User: What chemical problem does this site on the DUF488 domain-containing protein from Eubacteriales pose for a nanobody?

Model: Its helices and loops mix aromatic and aliphatic side chains with charged and amide groups, so a binder must cover greasy patches without stranding polar ones. Every structure and outcome here is computed, and none is measured.

User: The target sequence is: MEKCAYTIGYAHHTQESFLALIKKYHINCVIDVRTMAYSNFHPQFNKEPIKHFLNTENILYRQMQEAFGIIRPSSPLLNQAGYLDFVKIAELPSFQEGIETIIRGIEAGYQIAFMCAEKAPSDCHRSTLVGRALAFRGYKMYHILHDGHLQTQSDLEEELLEKYFPNHPQLNLFNRPHKTELINAAYELQSNQIVEVNSKRVLKESYDSPKKKI

The starting nanobody is: QVQLVESGGGLVQAGGSLRLSCAASGRTFGLNLRAWFRQAPGKEREFVAAVVVSNLTFYADSVKGRFTISRDNAKNTVFLQMNSLKPEDTAVYYCAALNLGGSAGDLNKMDYWGQGTQVTVSS

Backbone model:
């Protein structure tokens, strides 16, 4: 049995086209990694509707917000740029316990996909935090793209390297750090962008949903 | 908007040392990379050193082992410690920075540039 797991984003999908991709890769367990499983813009993917839809198709759904969420209002785990540090999040006992739960599920024969909103895998912590952690544990990670093709974690790492450290002669020829060091830096740079975008999305959802007082 | 200001340039004898500073002001939150470049008379601007958010550092081969880039986030300042200076290190030194999402490998597309500080190494 291959040690593997999948990720998927629901952006630009109906529930039916999302399910088609889930079935294409024989996924029977969807782990929702969203900190906030609610959106005014995509209510069909709110926790309760999507859980019900998947359960009627015999697909387990579980939100693992405490293990894998990245927008924590009280998080003290900032990097030097003032963003949540994904490496520090990955070291938390709650995150490690979540990863062990996933590993036990895979060993028990579950075909697992991690779910969030973003279309591109690199725009979501499903790939850069959760996928990275499982890949470090020796698991093959497959990111299901919108068109149904797969991107591996290694392909995603090459995408990030090309984005942040393209093959420029001045950086590549003589004094470039080891590839692993560049990959780690590219993950951090991308994680800062993910946290920035999530902060703006959380603010937008709060603005569009006025807080009512008694 | 970010403004970068270099300081610490001057005249120094070969074998000497000099420390350059680059203070950043304005919207400095989220700068992905801070870098030093230099341009000698009649030459194109060349990369010298960089540091990313994770404190991973890069150096041009010509300065490796002699120059050290470092940062003080509390002061939004990046330093270039230059030791064992040679006459060929004579140049105008520029600091530069990238915003969130910027690419380090496209050195001609740095988001912000300083005005430069002259370093002159005499024989």
């Amino acid at each position: 049995m291959e040690k593997c797991a999948y990720t998927i984003g629901y952006a630009h999908h109906t529930q039916e086209s999302f399910l088609a991709l889930i079935k294409k890769y024989h996924i029977n367990c969807v782990i929702d990694v969203r900190t906030m499983a609610y959106s005014n813009f995509h209510p069909q993917f709110n926790k309760e509707p999507i859980k019900h839809f998947l359960n009627t198709e015999n697909i387990l759904y579980r939100q693992m917000q405490e293990a894998f969420g990245i927008i924590r209002p009280s998080s003290p785990l900032l990097n030097q740029a003032g963003y949540l540090d994904f490496v520090k999040i990955a070291e938390l006992p709650s995150f490690q316990e979540g990863i062990e739960t996933i590993i036990r599920g895979i060993e028990a024969g579950y075909q697992i996909a991690f779910m969030c909103a973003e279309k591109a895998p690199s725009d979501c912590h499903r790939s850069t935090l959760v996928g990275r952690a499982l890949a470090f544990r020796g698991y093959k990670m497959y990111h299901i793209l919108h068109d149904g093709h797969l991107q591996t974690q290694s392909d995603l790492e090459e995408e990030l390297l090309e984005k942040y450290f393209p093959n420029h002669p001045q950086l590549n020829l003589f004094n470039r750090p080891h590839k692993t060091e560049l990959i780690n830096a590219a993950y951090e740079l991308q994680s800062n962008q993910i946290v920035e975008v999530n902060s703006k999305r959380v603010l937008k959802e709060s603005y569009d949903s006025p807080k009512k007082k008694i | 908007q970010v403004q970068l200001v270099e300081s610490g340039g001057g005249l120094v004898q070969a074998g000497g040392s000099l420390r350059l500073s680059c203070a950043a002001s304005g919207r400095t939150f989220g700068l992905n990379l801070r870098a030093w470049f230099r341009q000698a008379p009649g030459k194109e601007r060349e990369f010298v050193a960089a540091v990313v958010v994770s404190n991973l550092t890069f150096y041009a081969d010509s300065v490796k082992g002699r120059f050290t880039i470092s940062r003080d986030n509390a002061k939004n300042t990046v330093f270039l410690q230059m030791n064992s200076l040679k006459p060929e290190d004579t140049a105008v030194y520029y600091c530069a920075a990238l915003n969130l999402g910027g690419s380090a490998g496209d050195l001609n597309k740095m988001d912000y540039w300083g005005q430069g500080t002259q370093v002159t190494v005499s024989s």

Numbering is sequential along each chain, substitutions are always in the binder, and the reference is the best design so far. What's the likely effect of Ala104Asp in CDR3?

Model: The starting design has no reliable docked position, so Ala104 has no known partners. Binding likely drops. The mutant is also unplaced, leaving the cause unclear.

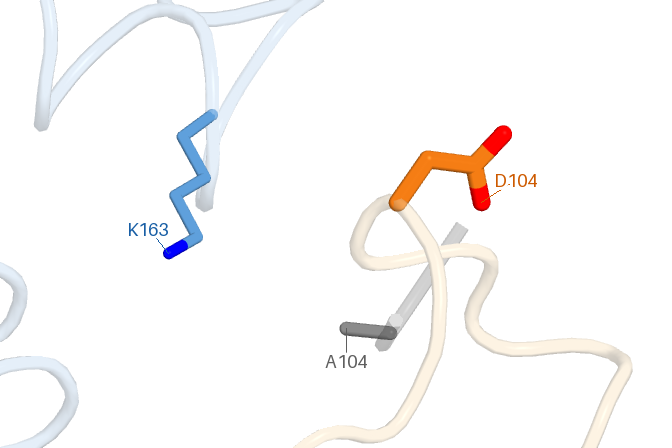
Ala104Asp near target Lys163, with the old binder overlaid on the new pose, the old side chain gray, the new orange and target residues blue. The close-ups each come from a single predicted structure, whose polar contacts are dashed; only those that persist from model to model count as bonds in the text.

User: Do Val52Asp and Phe58Tyr in CDR2, with Gly105Asn in CDR3, improve recognition?

Model: No, predicted recognition worsens. With neither design docking convincingly, no single substitution can be blamed.

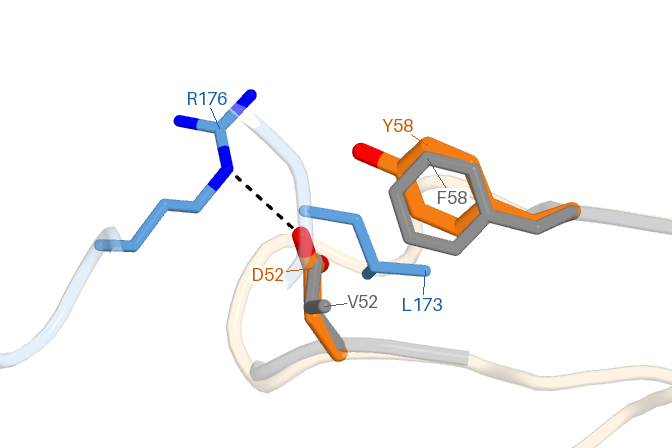
Phe58Tyr and Val52Asp, overlaid, with target Leu173 and Arg176.

User: Would Phe58Ser and Tyr59Asp in CDR2, plus Leu100Val in CDR3, compromise the binder's hold?

Model: Yes, the modelled hold weakens. Two aromatic rings go and a leucine shrinks, but there are no trustworthy contacts to explain the loss.

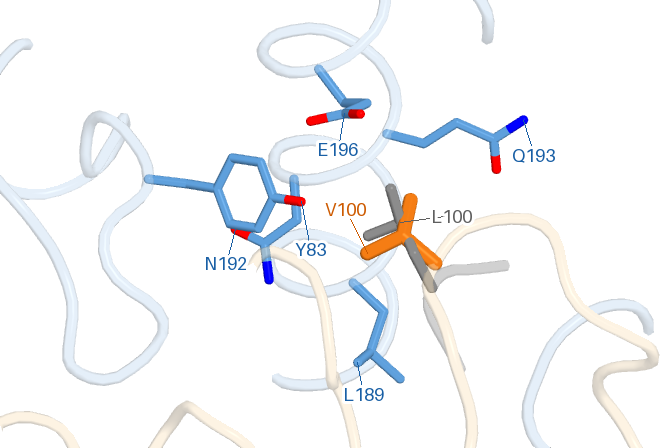
Leu100Val with target Tyr83, Leu189, Asn192, Gln193 and Glu196.

User: Should Phe58Ser with CDR3's Ser103Tyr and Gly105His be avoided?

Model: Yes, predicted binding drops. The added CDR3 rings bring no settled pose.

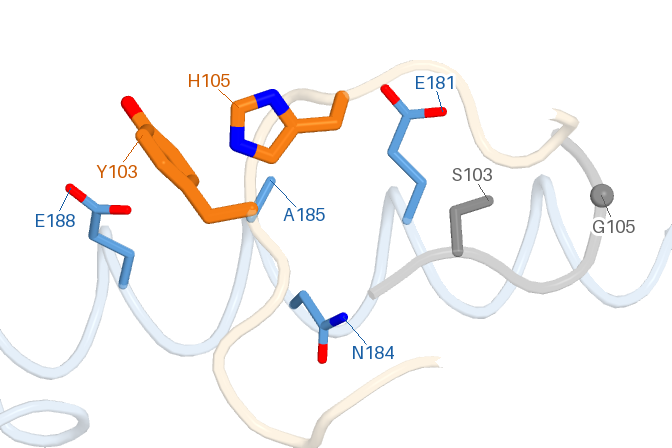
Ser103Tyr and Gly105His, overlaid, with target Glu181, Asn184, Ala185 and Glu188.

User: Do Phe29Leu and Gly30Ala in CDR1, with Tyr59His, leave binding unchanged?

Model: Yes, predicted binding is about the same, and the placement remains uncertain.

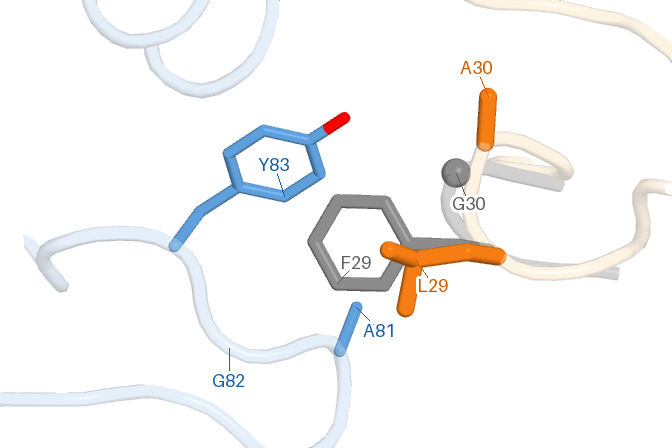
Phe29Leu and Gly30Ala with target Ala81, Gly82 and Tyr83.

User: Does the Val52Asn mutant bind less or more avidly than the reference?

Model: Less avidly, by prediction. An amide may suit this position less than a hydrocarbon, though no dependable pose supports that.

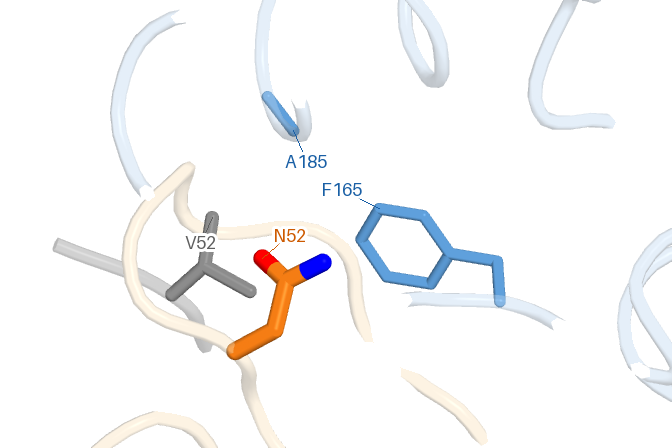
Val52Asn with target Phe165 and Ala185.

User: What's the likely effect of Ser54His and Leu56Asp in CDR2, with Ser103Glu?

Model: Likely a loss in binding. Two acids arrive together, but the docking is too uncertain to implicate either.

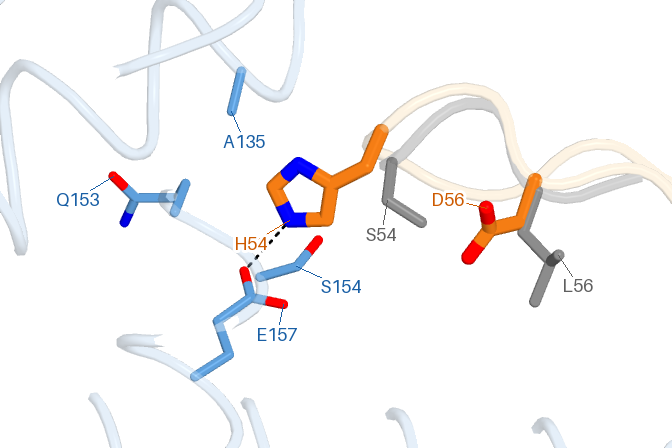
Leu56Asp and Ser54His, overlaid, with target Ala135, Gln153, Ser154 and Glu157.

User: Does Leu56Lys improve recognition?

Model: No, predicted recognition worsens. The pose is still unresolved, but both charged replacements fit the idea that position 56 prefers a nonpolar residue.

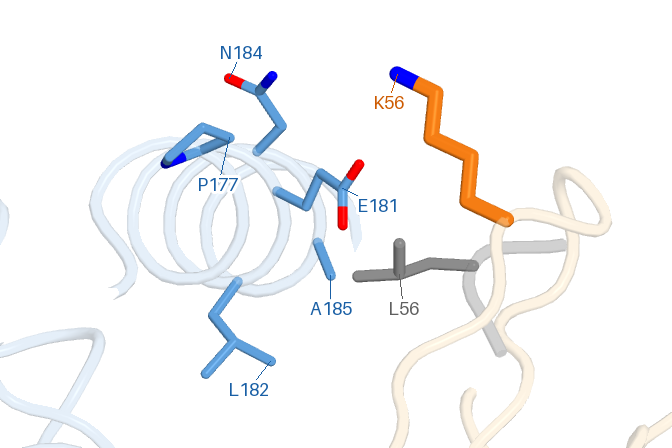
Leu56Lys with target Pro177, Glu181, Leu182, Asn184 and Ala185.

User: Would Val53Gly in CDR2 compromise the hold?

Model: Val53 has no established contacts to lose. The predicted hold tightens greatly, and this mutant becomes the reference. It adopts a credible pose, with Gly53 just grazing target Glu188 and Leu189. Since glycine offers so little contact, the benefit plausibly comes from removing an obstruction or letting the loop bend so its neighbors can settle.

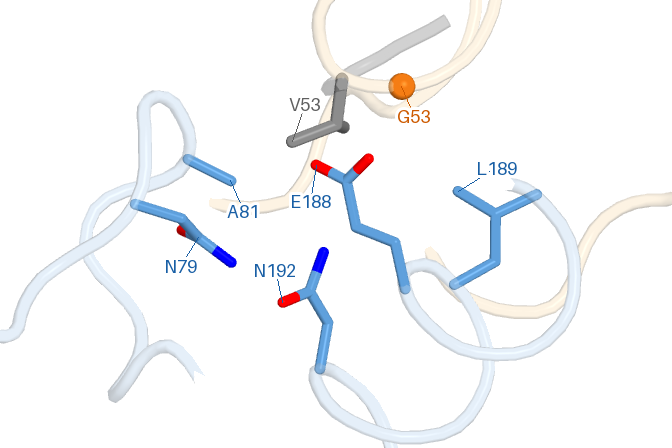
Val53Gly with target Asn79, Ala81, Glu188, Leu189 and Asn192.

User: Should Val52Trp, Thr57Tyr and Ala104Leu together be avoided?

Model: Val52 rests against target Phe165 and Leu189, and Thr57 has a backbone hydrogen bond to target Asn175. Ala104 lies on target Phe165 and pairs backbones with Tyr164. Yes, predicted binding drops sharply.

Trp52 adds contact with target Tyr164, but Tyr57 has no steady partner, and Leu104 trades its old contacts for target Leu171. Binder Phe58 and Asn73 also lose contact with target Leu171 and Gln80, respectively. The combined bulk may pry the surfaces apart.

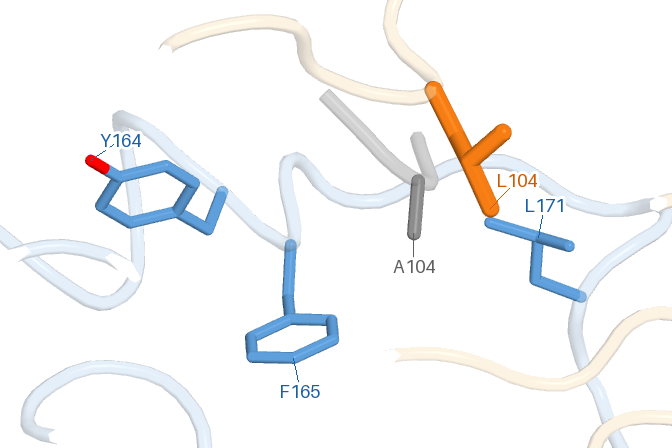
Ala104Leu with target Tyr164, Phe165 and Leu171.

User: Does Val52Leu alone leave binding unchanged?

Model: Here only the valine against target Phe165 and Leu189 changes. No, predicted binding falls steeply. Leu52 keeps Phe165 but loses Leu189, and binder Thr57 loses its bond to target Asn175. Leucine is longer and branches farther out, which may displace CDR2.

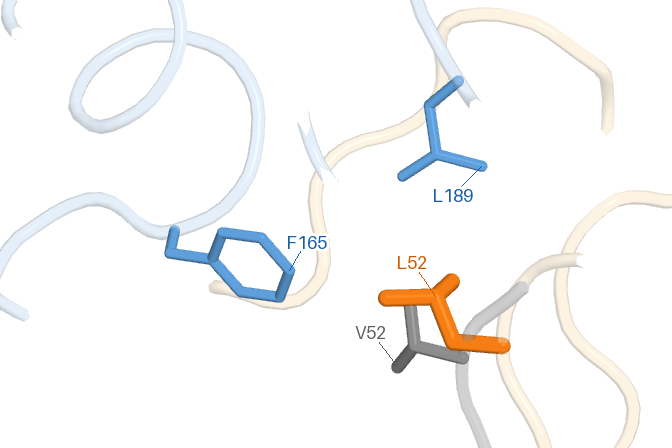
Val52Leu with target Phe165 and Leu189.

User: Does a mutant with Arg27Asn in CDR1, Tyr59Leu and Ala104His bind less or more avidly?

Model: Arg27 forms a salt bridge with target Glu196, Tyr59 brushes target Asn175, and Ala104 meets target Tyr164 and Phe165. The prediction is less avidly. Asn27 finds no lasting partner, Leu59 only skims target Phe174, and His104 lightly touches target Lys163 and Pro166. Losing either the salt bridge or the backbone pairing could be responsible.

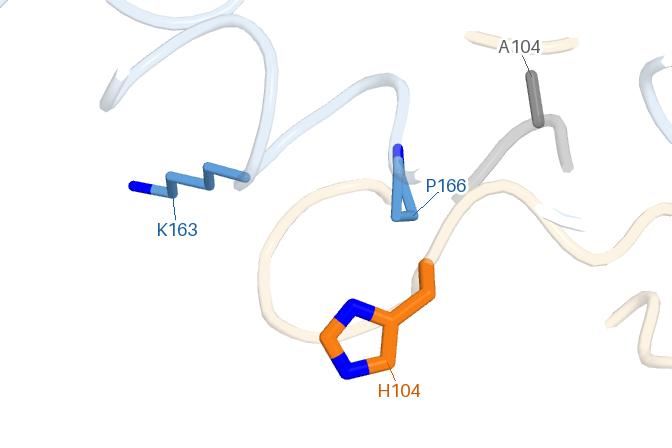
Ala104His, overlaid, with target Lys163 and Pro166.

User: What's the likely effect of Phe58Tyr alone?

Model: Phe58 sits against target Leu171 and Pro177. Likely no real change, so the reference stands. Tyr58 keeps both and adds target Phe174 and Asn175. Binder Leu107 also reaches target Phe174, while binder Leu56 loses target Ala185, so gains and losses may cancel.

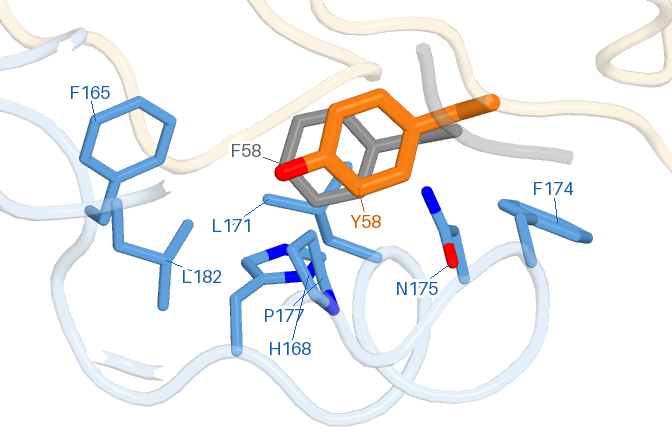
Phe58Tyr with target Leu171, Phe174, Asn175 and Pro177.

User: Do Phe29Ile, Gly53Ser and Leu56Met improve recognition?

Model: On the target, Phe29 covers Gly82 and Tyr83, Gly53 grazes Glu188 and Leu189, and Leu56 touches Phe165 and Ala185. No, predicted recognition worsens.

Ile29 keeps its partners and adds a backbone hydrogen bond to target Tyr83. Ser53 hydrogen-bonds to target Asn192, and binder Gly105 pairs backbones with target Tyr164. Met56 touches target Pro177, Leu182 and Ala185 but leaves Phe165. The new bonds may not repay losing that ring contact or glycine's freedom.

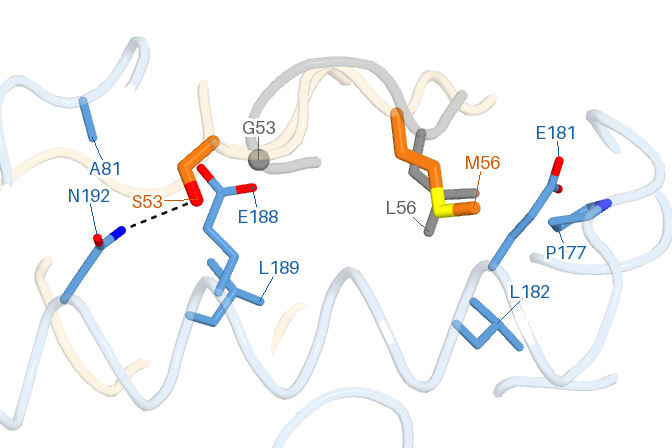
Leu56Met and Gly53Ser with target Pro177, Leu182, Glu188, Leu189 and Asn192.

User: Would Phe29Arg, Asn32Ser in CDR1 and Phe58Leu compromise the hold?

Model: On the target, Phe29 contacts Gly82 and Tyr83, Asn32 contacts Leu189, and Phe58 contacts Leu171 and Pro177. Unlikely; the predicted hold tightens, and all three carry forward with Gly53 as the reference.

Arg29 lies against target Tyr83, Ser32 only brushes Leu189, and Leu58 retains Pro177. Binder Leu107 gains target Phe174. Arginine can pair favorably with an aromatic ring, and smaller residues may ease the fit, but the credit cannot be divided.

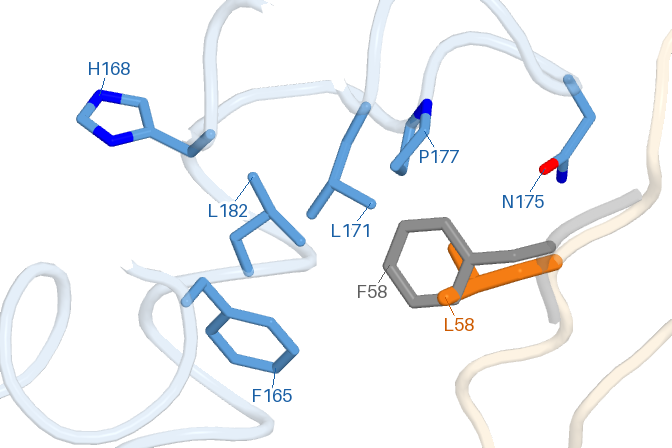
Phe58Leu with target Phe165, Leu171, Asn175 and Pro177.

User: Should Val52Leu be avoided in this reference?

Model: Val52 now leans on target Phe165. Yes, predicted binding drops heavily. Leu52 touches the same ring, so the contacts don't explain it, though a second large loss suggests a strict shape requirement.

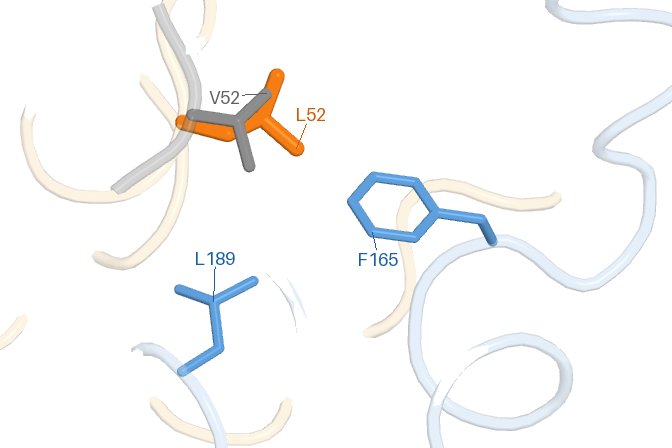
Val52Leu in the updated reference, with target Phe165 and Leu189.

User: Does Val52Leu with Ser103Ala and CDR3's Asp106Asn leave binding unchanged?

Model: Val52 touches target Phe165, Ser103 hydrogen-bonds to the backbone of target Lys163, and Asp106 has no steady partner. No, predicted binding goes far down. Leu52 keeps Phe165, Ala103 exchanges the bond for contact with target Pro166, and Asn106 stays unengaged. Binder Phe47 and Leu107 both lose target Phe174. Val52Leu is costly enough alone that the others' effects remain unknown.

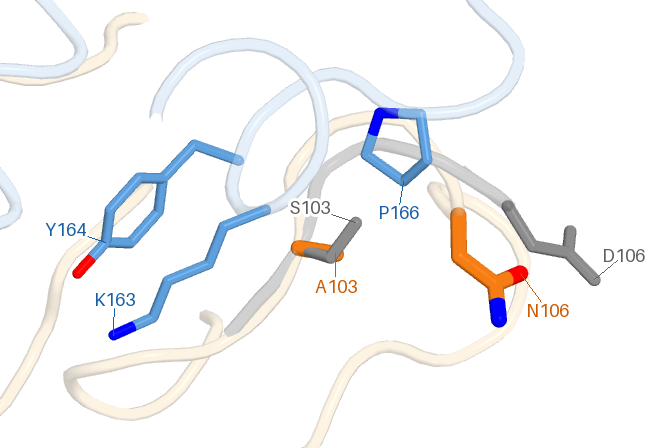
Ser103Ala and Asp106Asn with target Lys163, Tyr164 and Pro166.

User: Which design is best overall?

Model: The one carrying Phe29Arg, Asn32Ser, Val53Gly and Phe58Leu. It is predicted to bind far better than the start, with moderate confidence in its interface.

Its sequence is: QVQLVESGGGLVQAGGSLRLSCAASGRTRGLSLRAWFRQAPGKEREFVAAVVGSNLTLYADSVKGRFTISRDNAKNTVFLQMNSLKPEDTAVYYCAALNLGGSAGDLNKMDYWGQGTQVTVSS

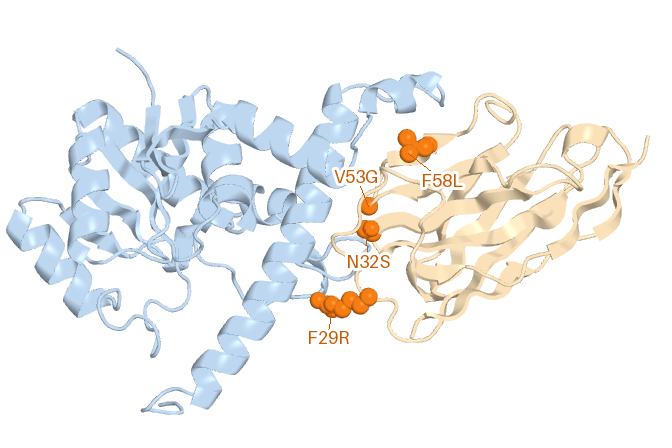
The whole final complex, with the target pale blue, the binder pale orange and side chains that differ from the start as orange spheres.

User: What does this target want from a binder?

Model: The predictions favor compact nonpolar residues around target Phe165, namely binder Val52, Leu56 and Ala104, with glycine at 53. Binder Leu58 covers target Pro177, and Phe47 and Leu107 meet target Phe174. Binder Arg29 lies on target Tyr83, and Leu100 against target Asn192, Gln193 and Glu196.

Polar anchors surround these contacts. Binder Thr57 and Tyr59 make backbone hydrogen bonds with target Asn175, while Ser103 and Ala104 bond to the backbone of target Lys163 and Tyr164. Binder Ser54 bonds to target Glu188, and framework Asn73 to target Gln80. Binder Arg27 sits near the like charge of target Lys200, a possible liability.

The predictions disfavor replacing Val52, even with leucine, and restoring valine at 53. More tentatively, they disfavor charge at 56 and charge or bulk at 104. They favor a close fit over simply adding contacts.